# Antibody variants against a bacterial ArsR-type protein

The target is a bacterial HTH arsR-type domain-containing protein.

Target sequence: MSLPHPNLDQISLANVLSVLGDQTRLAIVGYLACNEGLAVSCGQFSEFGSKTNLSYHLAKLREAGITHTEVAGTSRLISLRRADLDSRFPGLLDSIITAAQELPALERLRDEA

Starting antibody Fv, numbered sequentially along each chain: VH: QVQLQESGPGLVKPSETLSLTCTVSGFSMRNLQIHWVRQAPGKGLEWLGVINHFGTTKYNTPFTSRLTISVDTSKNQFSLKLSSVTAADTAVYYCARGFQRYFDHWGQGTLVTVSS VL: EIVLTQSPDFQSVTPKEKVTITCRASQSVFSYLHWYQQKPDQSPKLLIKHASTLESGIPSRFSGSGSGTDFTLTINSLEAEDAATYYCQQSGSSLRTFGQGTKLEIK

Modelled complex:
């Protein structure tokens, strides 16, 4: 059973910016950007928050068109909708990811043991 | 300070398995990938594969049947095994830290010679 | 597989000259093209990430440009220490590839 995702023309700038205005969702996007090309399961986000809280954040990202969730057996695989976001808003995703890396919270996640 | 250090035997016999370890320190591997890249003498760089801290891997197509990359997070170690080696596998082997699709830190590399 | 073709393969240059190295991808890699410098008997060192962003600690005489399939590394006013082999690397695909390398020598 696939989850609902907005079509390319349904992805709005205001909604993308609104959804990315959250520290946890920025951290999730930063992690996905670090792992592009690999299968990323929901379990890999366990240190970002509780299972319930993460499900809420992942749904927000999916519903805004920032991420794609693929159901694979008992796993959910999460990826950035990079091609779609780059097509709709050239340069936006990378600008946000680059800026978020300079933030203390995301930088601490990168450097913590 | 981010550090990566490759180690393993410098000489491997043909048809045997090449086995290397990359020991990492000075960073959390949570948001990072470790890549293996090799360079045959006098030749260019060749990407072999990648692993993240959960053990998810991706291998370059020619190596999918011979290459195994693994991680031991308790030791901050990554391992590479390449089976059925030939002289064509003689190279300097690097591990590198991947971040946002580029390799920002590299180990010093270790030469592995495949010879009888 | 995305093939990266660098030009030239080799160039002998005089100090203080401007040097241009190109990298052409067989299909679009968007801006996910990176440049590395490798001196003899050393590991590669990241110079430029995401086509045009200079890595911290790299001298400003290095710059990068391009998108899609055509990319350029420029060294303004070459210094003797820049004698090295330069590689482009793409990550527009999950399967990373490198260009064949461009060797710069100092006259």
């Amino acid at each position: 059973m696939s989850l609902p995702h907005p079509n390319l023309d349904q992805i709005s700038l205001a909604n993308v910016l609104s959804v990315l205005g959250d520290q946890t969702r920025l951290a999730i996007v930063g992690y996905l950007a670090c792992n592009e090309g690999l299968a990323v399961s929901c379990g890999q986000f366990s240190e970002f928050g509780s299972k319930t809280n993460l499900s809420y954040h992942l749904a927000k990202l999916r519903e805004a068109g920032i991420t794609h969730t693929e159901v694979a057996g008992t796993s959910r695989l999460i990826s950035l909708r990079r091609a779609d976001l780059d097509s709709r808003f050239p340069g936006l995703l990378d600008s946000i990811i680059t800026a978020a890396q300079e933030l203390p919270a995301l930088e601490r996640l990168r450097d913590e043991a | 300070q981010v550090q990566l250090q490759e180690s393993g035997p410098g000489l491997v016999k043909p048809s045997e398995t090449l086995s290397l370890t990359c020991t990492v320190s000075g960073f959390s591997m949570r948001n990072l990938q470790i890549h293996w890249v090799r360079q045959a003498p006098g030749k260019g760089l060749e990407w072999l594969g990648v692993i993240n801290h959960f053990g998810t891997t991706k291998y370059n197509t020619p190596f999918t049947s011979r290459l195994t990359i693994s991680v031991d997070t308790s030791k901050n170690q990554f391992s590479l095994k390449l089976s059925s080696v030939t002289a064509a596998d003689t190279a300097v082997y690097y591990c590198a830290r991947g971040f946002q699709r580029y390799f920002d830190h590299w180990g010093q590399g270790t030469l592995v010679t495949v010879s009888s | 597989e995305i093939v990266l073709t660098q030009s030239p393969d080799f160039q002998s240059v005089t100090p203080k000259e401007k040097v241009t190295i190109t990298c052409r991808a067989s299909q679009s890699v968007f801006s996910y093209l990176h440049w590395y410098q490798q001196k003899p008997d050393q590991s590669p060192k990241l110079l430029i990430k995401h086509a045009s962003t200079l890595e911290s600690g790299i001298p400003s005489r290095f710059s990068g440009s391009g998108s899609g399939t055509d990319f350029t590394l420029t060294i303004n006013s070459l210094e003797a220490e820049d004698a090295a082999t330069y590689y482009c690397q793409q990550s527009g695909s999950s399967l990373r590839t490198f260009g064949q390398g461009t060797k710069l020598e100092i006259k």

All structures and effects on binding described here come from computational prediction, not from laboratory measurement.

## The heavy chain near target Q44 and E47

The first variant carries heavy-chain F54A, replacing a CDR-H2 phenylalanine that rests against target Q44. The modelled interaction gets much stronger. Alanine still touches Q44, while heavy-chain F99 gains contact with target A33 and I97, and heavy-chain Q100 forms a hydrogen bond to target R82. Removing the bulky ring may let CDR-H3 settle closer. This variant becomes the template, the design that subsequent variants build on and are compared with.

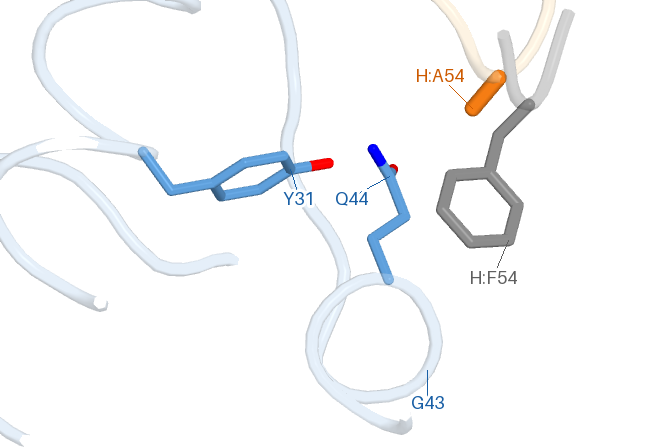
Heavy-chain F54A near target Q44, with the old side chain in gray, the new one in orange and target residues in blue. Only one of the repeated predictions is pictured each time, with dashes for its possible hydrogen bonds; only those that persist from model to model count as bonds in the text.

Heavy-chain R30L changes a CDR-H1 arginine that lies against target Y31 and forms a salt bridge with target E47. The substitution is predicted to be strongly deleterious. Leucine reaches E47 but cannot pair with its charge, which probably explains much of the loss. Hydrogen bonds to target T98 and D86 also disappear elsewhere.

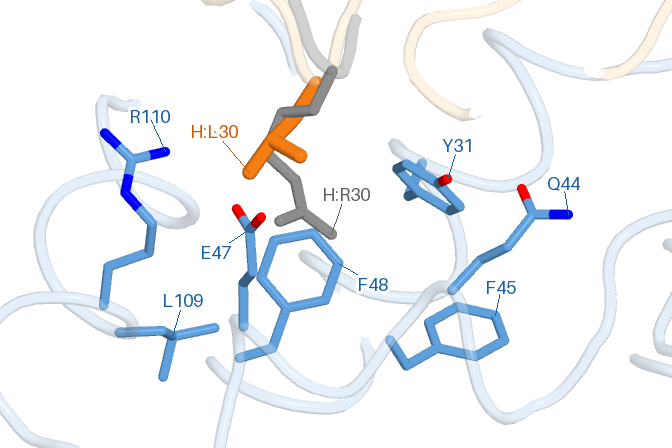
Heavy-chain R30L beside target Y31, Q44 and E47.

## Around the target's N35–L38 loop and R82

Next, heavy-chain N52S is paired with light-chain Y32F. The asparagine hydrogen-bonds to target N35 and touches L38, while the tyrosine leans on target R82 and hydrogen-bonds to D86 and the A83 backbone. The modelled interaction gets much weaker. No reliable binding arrangement emerges, so lost hydrogen bonds are only a plausible cause, and neither substitution can be singled out.

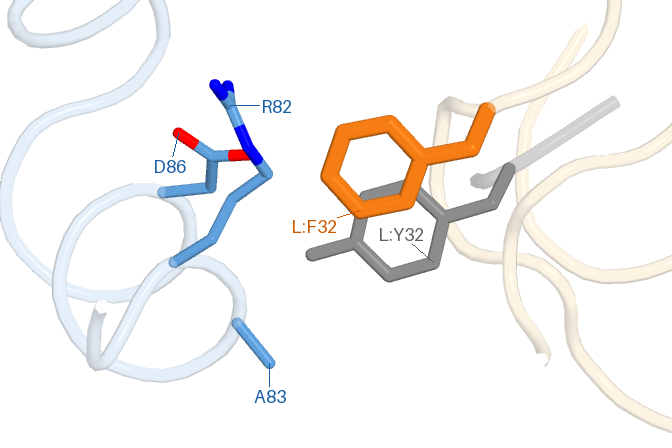
Light-chain Y32F with target R82, A83 and D86.

Another variant combines heavy-chain S28N and R101Y. The serine grazes target R110, and the arginine forms a salt bridge with target E36 while lying near the positively charged R82. Together they are predicted to be highly deleterious. The new asparagine contacts target R108 and R110–E112, and the tyrosine hydrogen-bonds to E36 and R82. These contacts may fail to compensate for the missing salt bridge and for heavy-chain F99 leaving target A33 and I97.

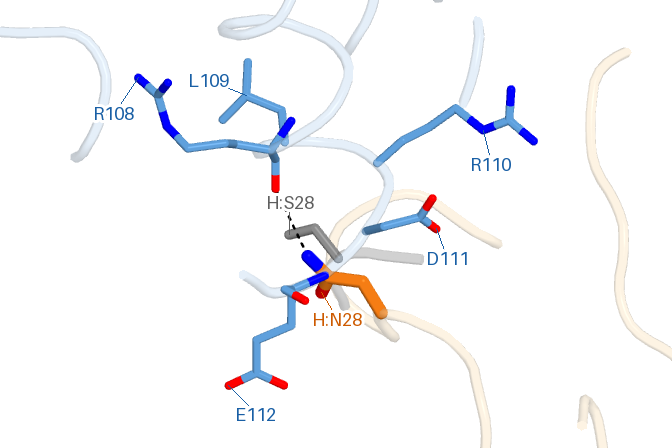
Heavy-chain S28N alongside target R108 through E112.

## CDR-H3 and CDR-H1 near target C34 and Q101

Heavy-chain F99Y adds a hydroxyl to a ring nestled among target A33, C34, I97 and Q101. The modelled interaction gets weaker. Tyrosine keeps only a faint contact with Q101, suggesting that this largely nonpolar patch accommodates the extra polar group poorly.

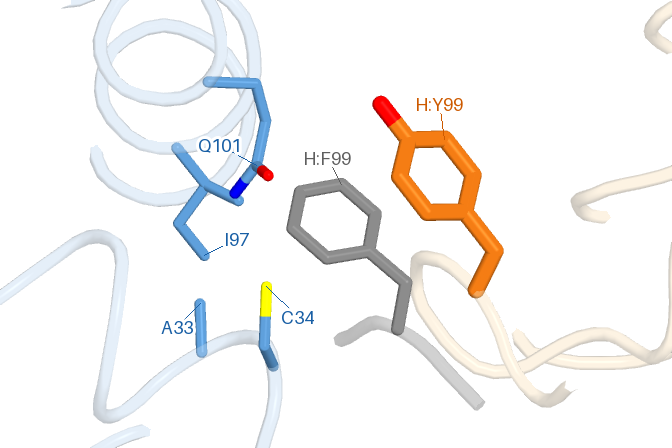
Heavy-chain F99Y among target A33, C34, I97 and Q101.

Heavy-chain S28G and R97H alter residues with only glancing contacts, the serine with target R110 and the arginine with target C34 and Q101. The predicted effect is strongly deleterious. The antibody cannot be placed on the target with confidence, leaving no contacts to interpret. Either substitution might disturb the shape of its loop.

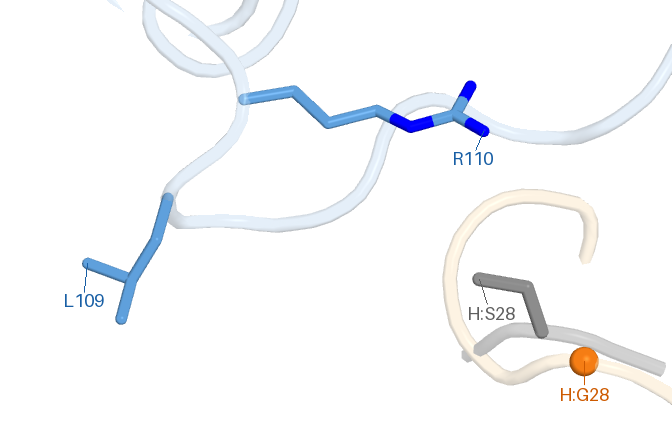
Heavy-chain S28G near target L109 and R110.

Heavy-chain I51V and F99I come next. The original isoleucine just brushes target L38, and the phenylalanine occupies the patch around target C34 and I97. With this pair, the modelled interaction becomes far weaker. Valine makes no consistent contact, the new isoleucine scarcely reaches target Q101, and heavy-chain Q100 loses its hydrogen bond to target R82. A shorter, branched side chain probably cannot cover the same surface as the ring, although I51V may contribute.

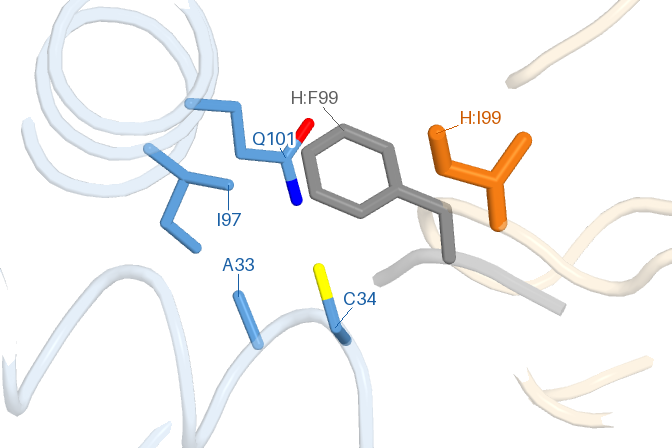
Heavy-chain F99I with target A33, C34, I97 and Q101.

Heavy-chain N31R is combined with light-chain T53S. The asparagine sits against target C34, and the threonine has no persistent target contact. This variant is predicted to be beneficial and becomes the template. Arginine keeps the C34 contact, and serine lightly touches target D94. These small differences do not explain the gain or show which substitution supplies it.

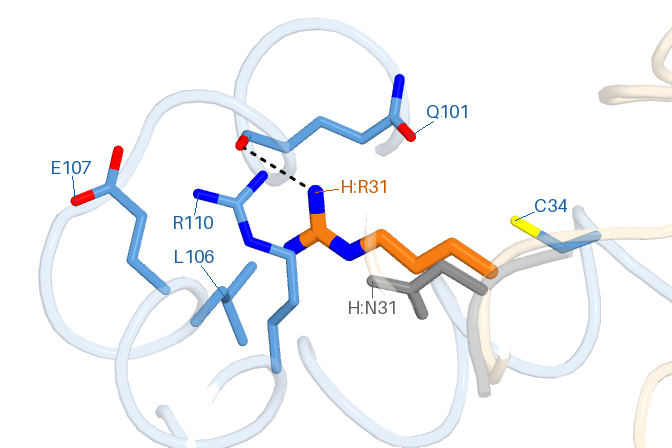
Heavy-chain N31R near target C34, Q101 and E107.

## The heavy chain along target L38 and Q44

Heavy-chain Q33T and K58L both face the target's N35–L38 loop. The glutamine touches N35 and L38 and hydrogen-bonds to the E36 backbone, whereas the lysine skims G37 and L38. The modelled interaction weakens. Threonine retains only the N35 contact, leucine stays peripheral, and heavy-chain F99 loses target A33 and I97. Reduced contact with both loop and helices may be responsible.

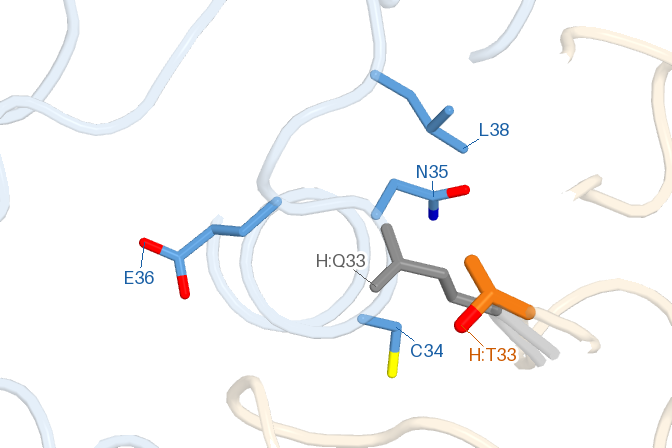
Heavy-chain Q33T facing target N35, E36 and L38.

Heavy-chain A54E puts a glutamate in place of the alanine that touches target Q44. This is predicted to be strongly deleterious. The Q44 contact survives, but CDR-H3 loses hydrogen bonds to target T98 and Q101. Since phenylalanine also fares much worse than alanine here, size is the likeliest shared problem, with charge possibly adding to it.

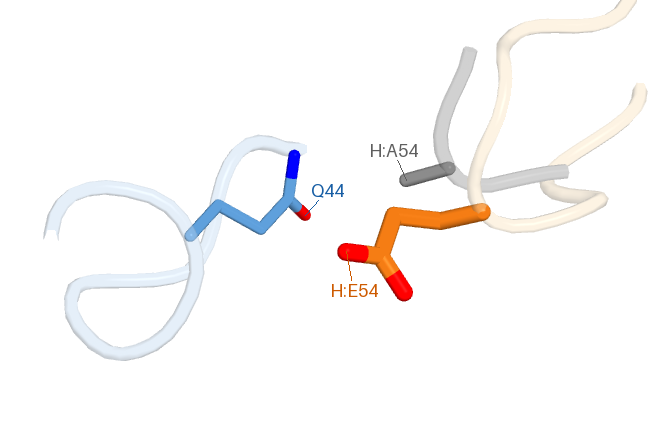
Heavy-chain A54E next to target Q44.

## The target helices from R82 to Q101

Light-chain Y32R replaces the tyrosine that rests on target R82 and A83 and hydrogen-bonds to D86 and the A83 backbone. The modelled interaction gets far weaker. Arginine forms salt bridges with target D86 and D94, but also brings its positive charge close to R82. The antibody shifts, and heavy-chain Q33 and V50 lose contact with target L38. The new charge pairs seem to come at the expense of the overall fit.

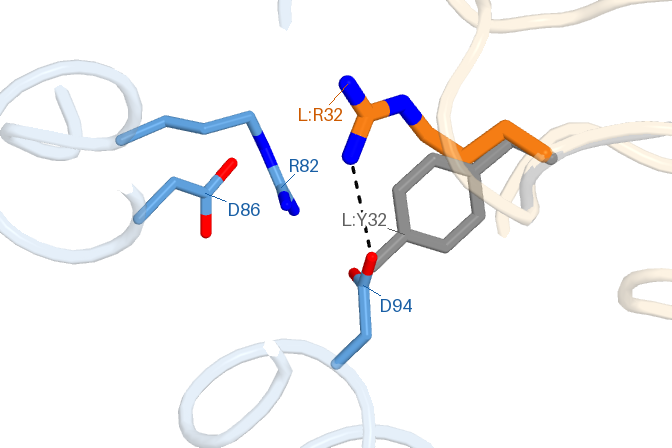
Light-chain Y32R with target R82, D86 and D94, showing the old binder superimposed on the new pose.

The next variant carries heavy-chain T56S and Q100N. The threonine touches target L38, while the glutamine lies against target I97, hydrogen-bonds to R82, D94 and T98, and pairs backbone to backbone with A33. The combination is predicted to be highly deleterious. Serine finds a hydrogen bond to the target A39 backbone, but asparagine holds no stable contact. Being a carbon shorter, it probably cannot span glutamine's network, though the pairing leaves its share uncertain.

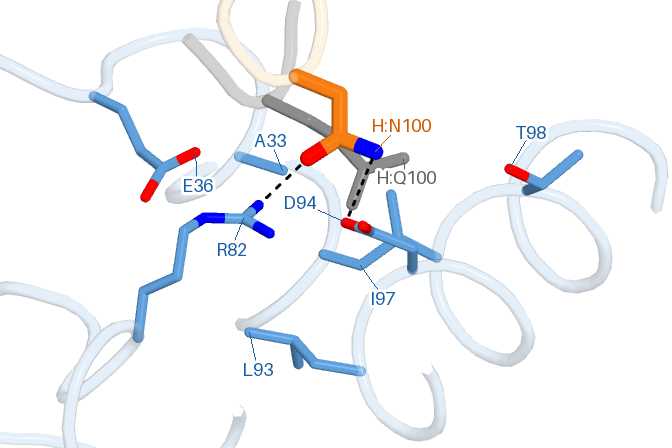
Heavy-chain Q100N among target A33, R82, D94, I97 and T98.

Heavy-chain F99Y is now made in the current template, where the ring still contacts target A33, C34, I97 and Q101. The predicted effect is again deleterious. This time tyrosine touches C34 and hydrogen-bonds to Q101, but gives up A33 and I97, and heavy-chain R97 loses its own bond to Q101. The polar contact appears to be a poor exchange for nonpolar packing.

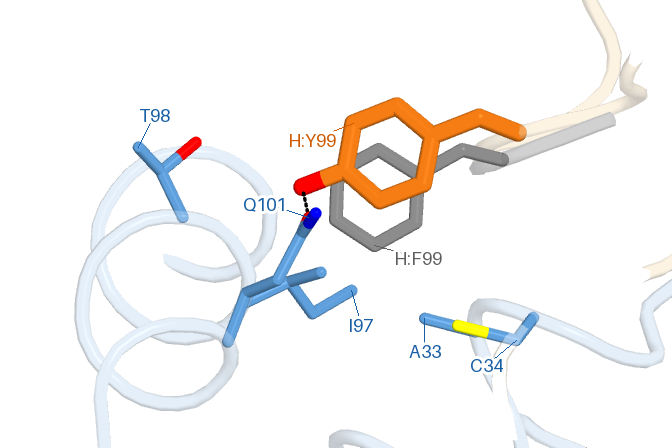
Heavy-chain F99Y surrounded by target A33, C34, I97, T98 and Q101.

## Target C34–L38 and the D86 helix

Heavy-chain Q33S is paired with heavy-chain T57I. The glutamine contacts target N35, L38 and the E36 backbone, and the threonine only grazes L38. The modelled interaction gets stronger, and both substitutions enter the template. Serine hydrogen-bonds to the target C34 backbone, isoleucine remains marginal, and heavy-chain N52 and T56 gain hydrogen bonds to target Q44. Those Q44 bonds also appear in the unfavorable Q33T/K58L variant, so they cannot be the whole explanation. The C34 bond may help, but neither substitution is tested alone.

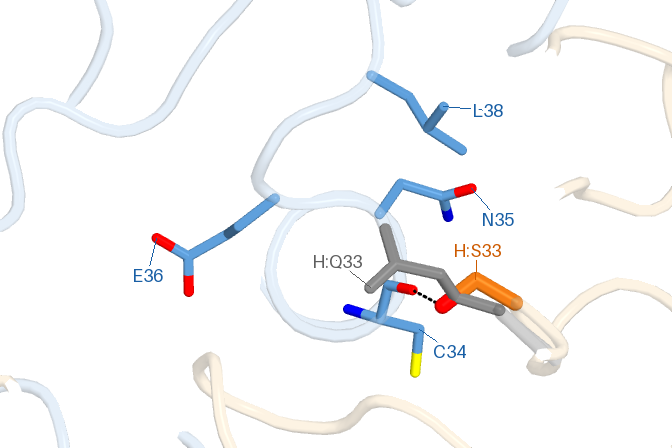
Heavy-chain Q33S beside target C34, N35, E36 and L38.

Heavy-chain R97Y and light-chain Y32N replace an arginine that now hydrogen-bonds to target Q101 and the tyrosine that engages target R82, A83 and D86. The variant is predicted to be strongly deleterious. The new tyrosine has no lasting target contact, and the asparagine keeps only the D86 bond. Heavy-chain Q100 also loses its bonds to target A33 and R82, suggesting that the disturbance spreads beyond the substituted positions.

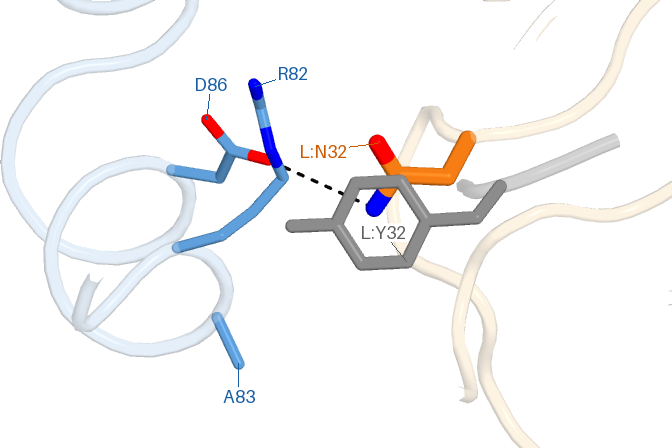
Light-chain Y32N near target R82, A83 and D86.

## The whole interface

The best design carries heavy-chain N31R, Q33S, F54A and T57I, plus light-chain T53S. Its modelled interaction is much stronger than that of the starting Fv, and its interface is predicted with confidence.

Its sequence: VH: QVQLQESGPGLVKPSETLSLTCTVSGFSMRRLSIHWVRQAPGKGLEWLGVINHAGTIKYNTPFTSRLTISVDTSKNQFSLKLSSVTAADTAVYYCARGFQRYFDHWGQGTLVTVSS VL: EIVLTQSPDFQSVTPKEKVTITCRASQSVFSYLHWYQQKPDQSPKLLIKHASSLESGIPSRFSGSGSGTDFTLTINSLEAEDAATYYCQQSGSSLRTFGQGTKLEIK

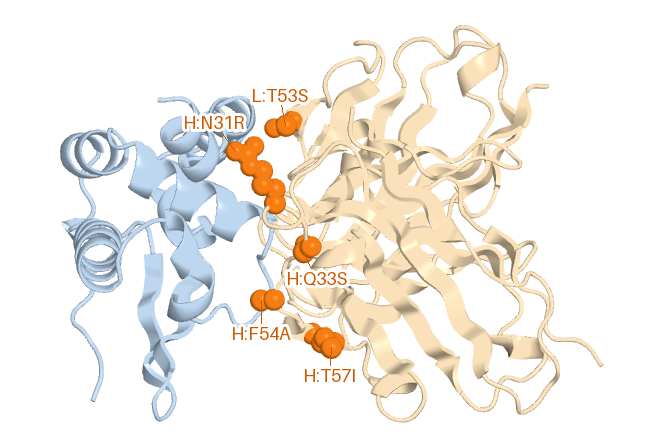
The final complex, with the target in pale blue, the binder in pale orange and side chains that differ from the start as orange spheres.

At the center of the interface, the predictions favor heavy-chain F99 against target C34, I97 and Q101, and a long polar side chain, heavy-chain Q100, reaching target R82, D94 and T98. They favor arginines at heavy-chain 30 and 101, opposite target E47 and E36, and at heavy-chain 97 beside target Q101. Heavy-chain N52 bonds to target N35 and Q44, while light-chain Y32 combines packing with hydrogen bonding around target R82 and D86. Small residues suit heavy-chain 54 (alanine) and, more tentatively, heavy-chain 33 (serine). The evidence is most direct for heavy-chain 30, 54 and 99 and light-chain 32, each of which is varied alone.

The predictions argue against bulk at heavy-chain 54, an added hydroxyl at heavy-chain 99, arginine at light-chain 32, shortening the central polar side chains, and removing the positive partners of target E36 and E47.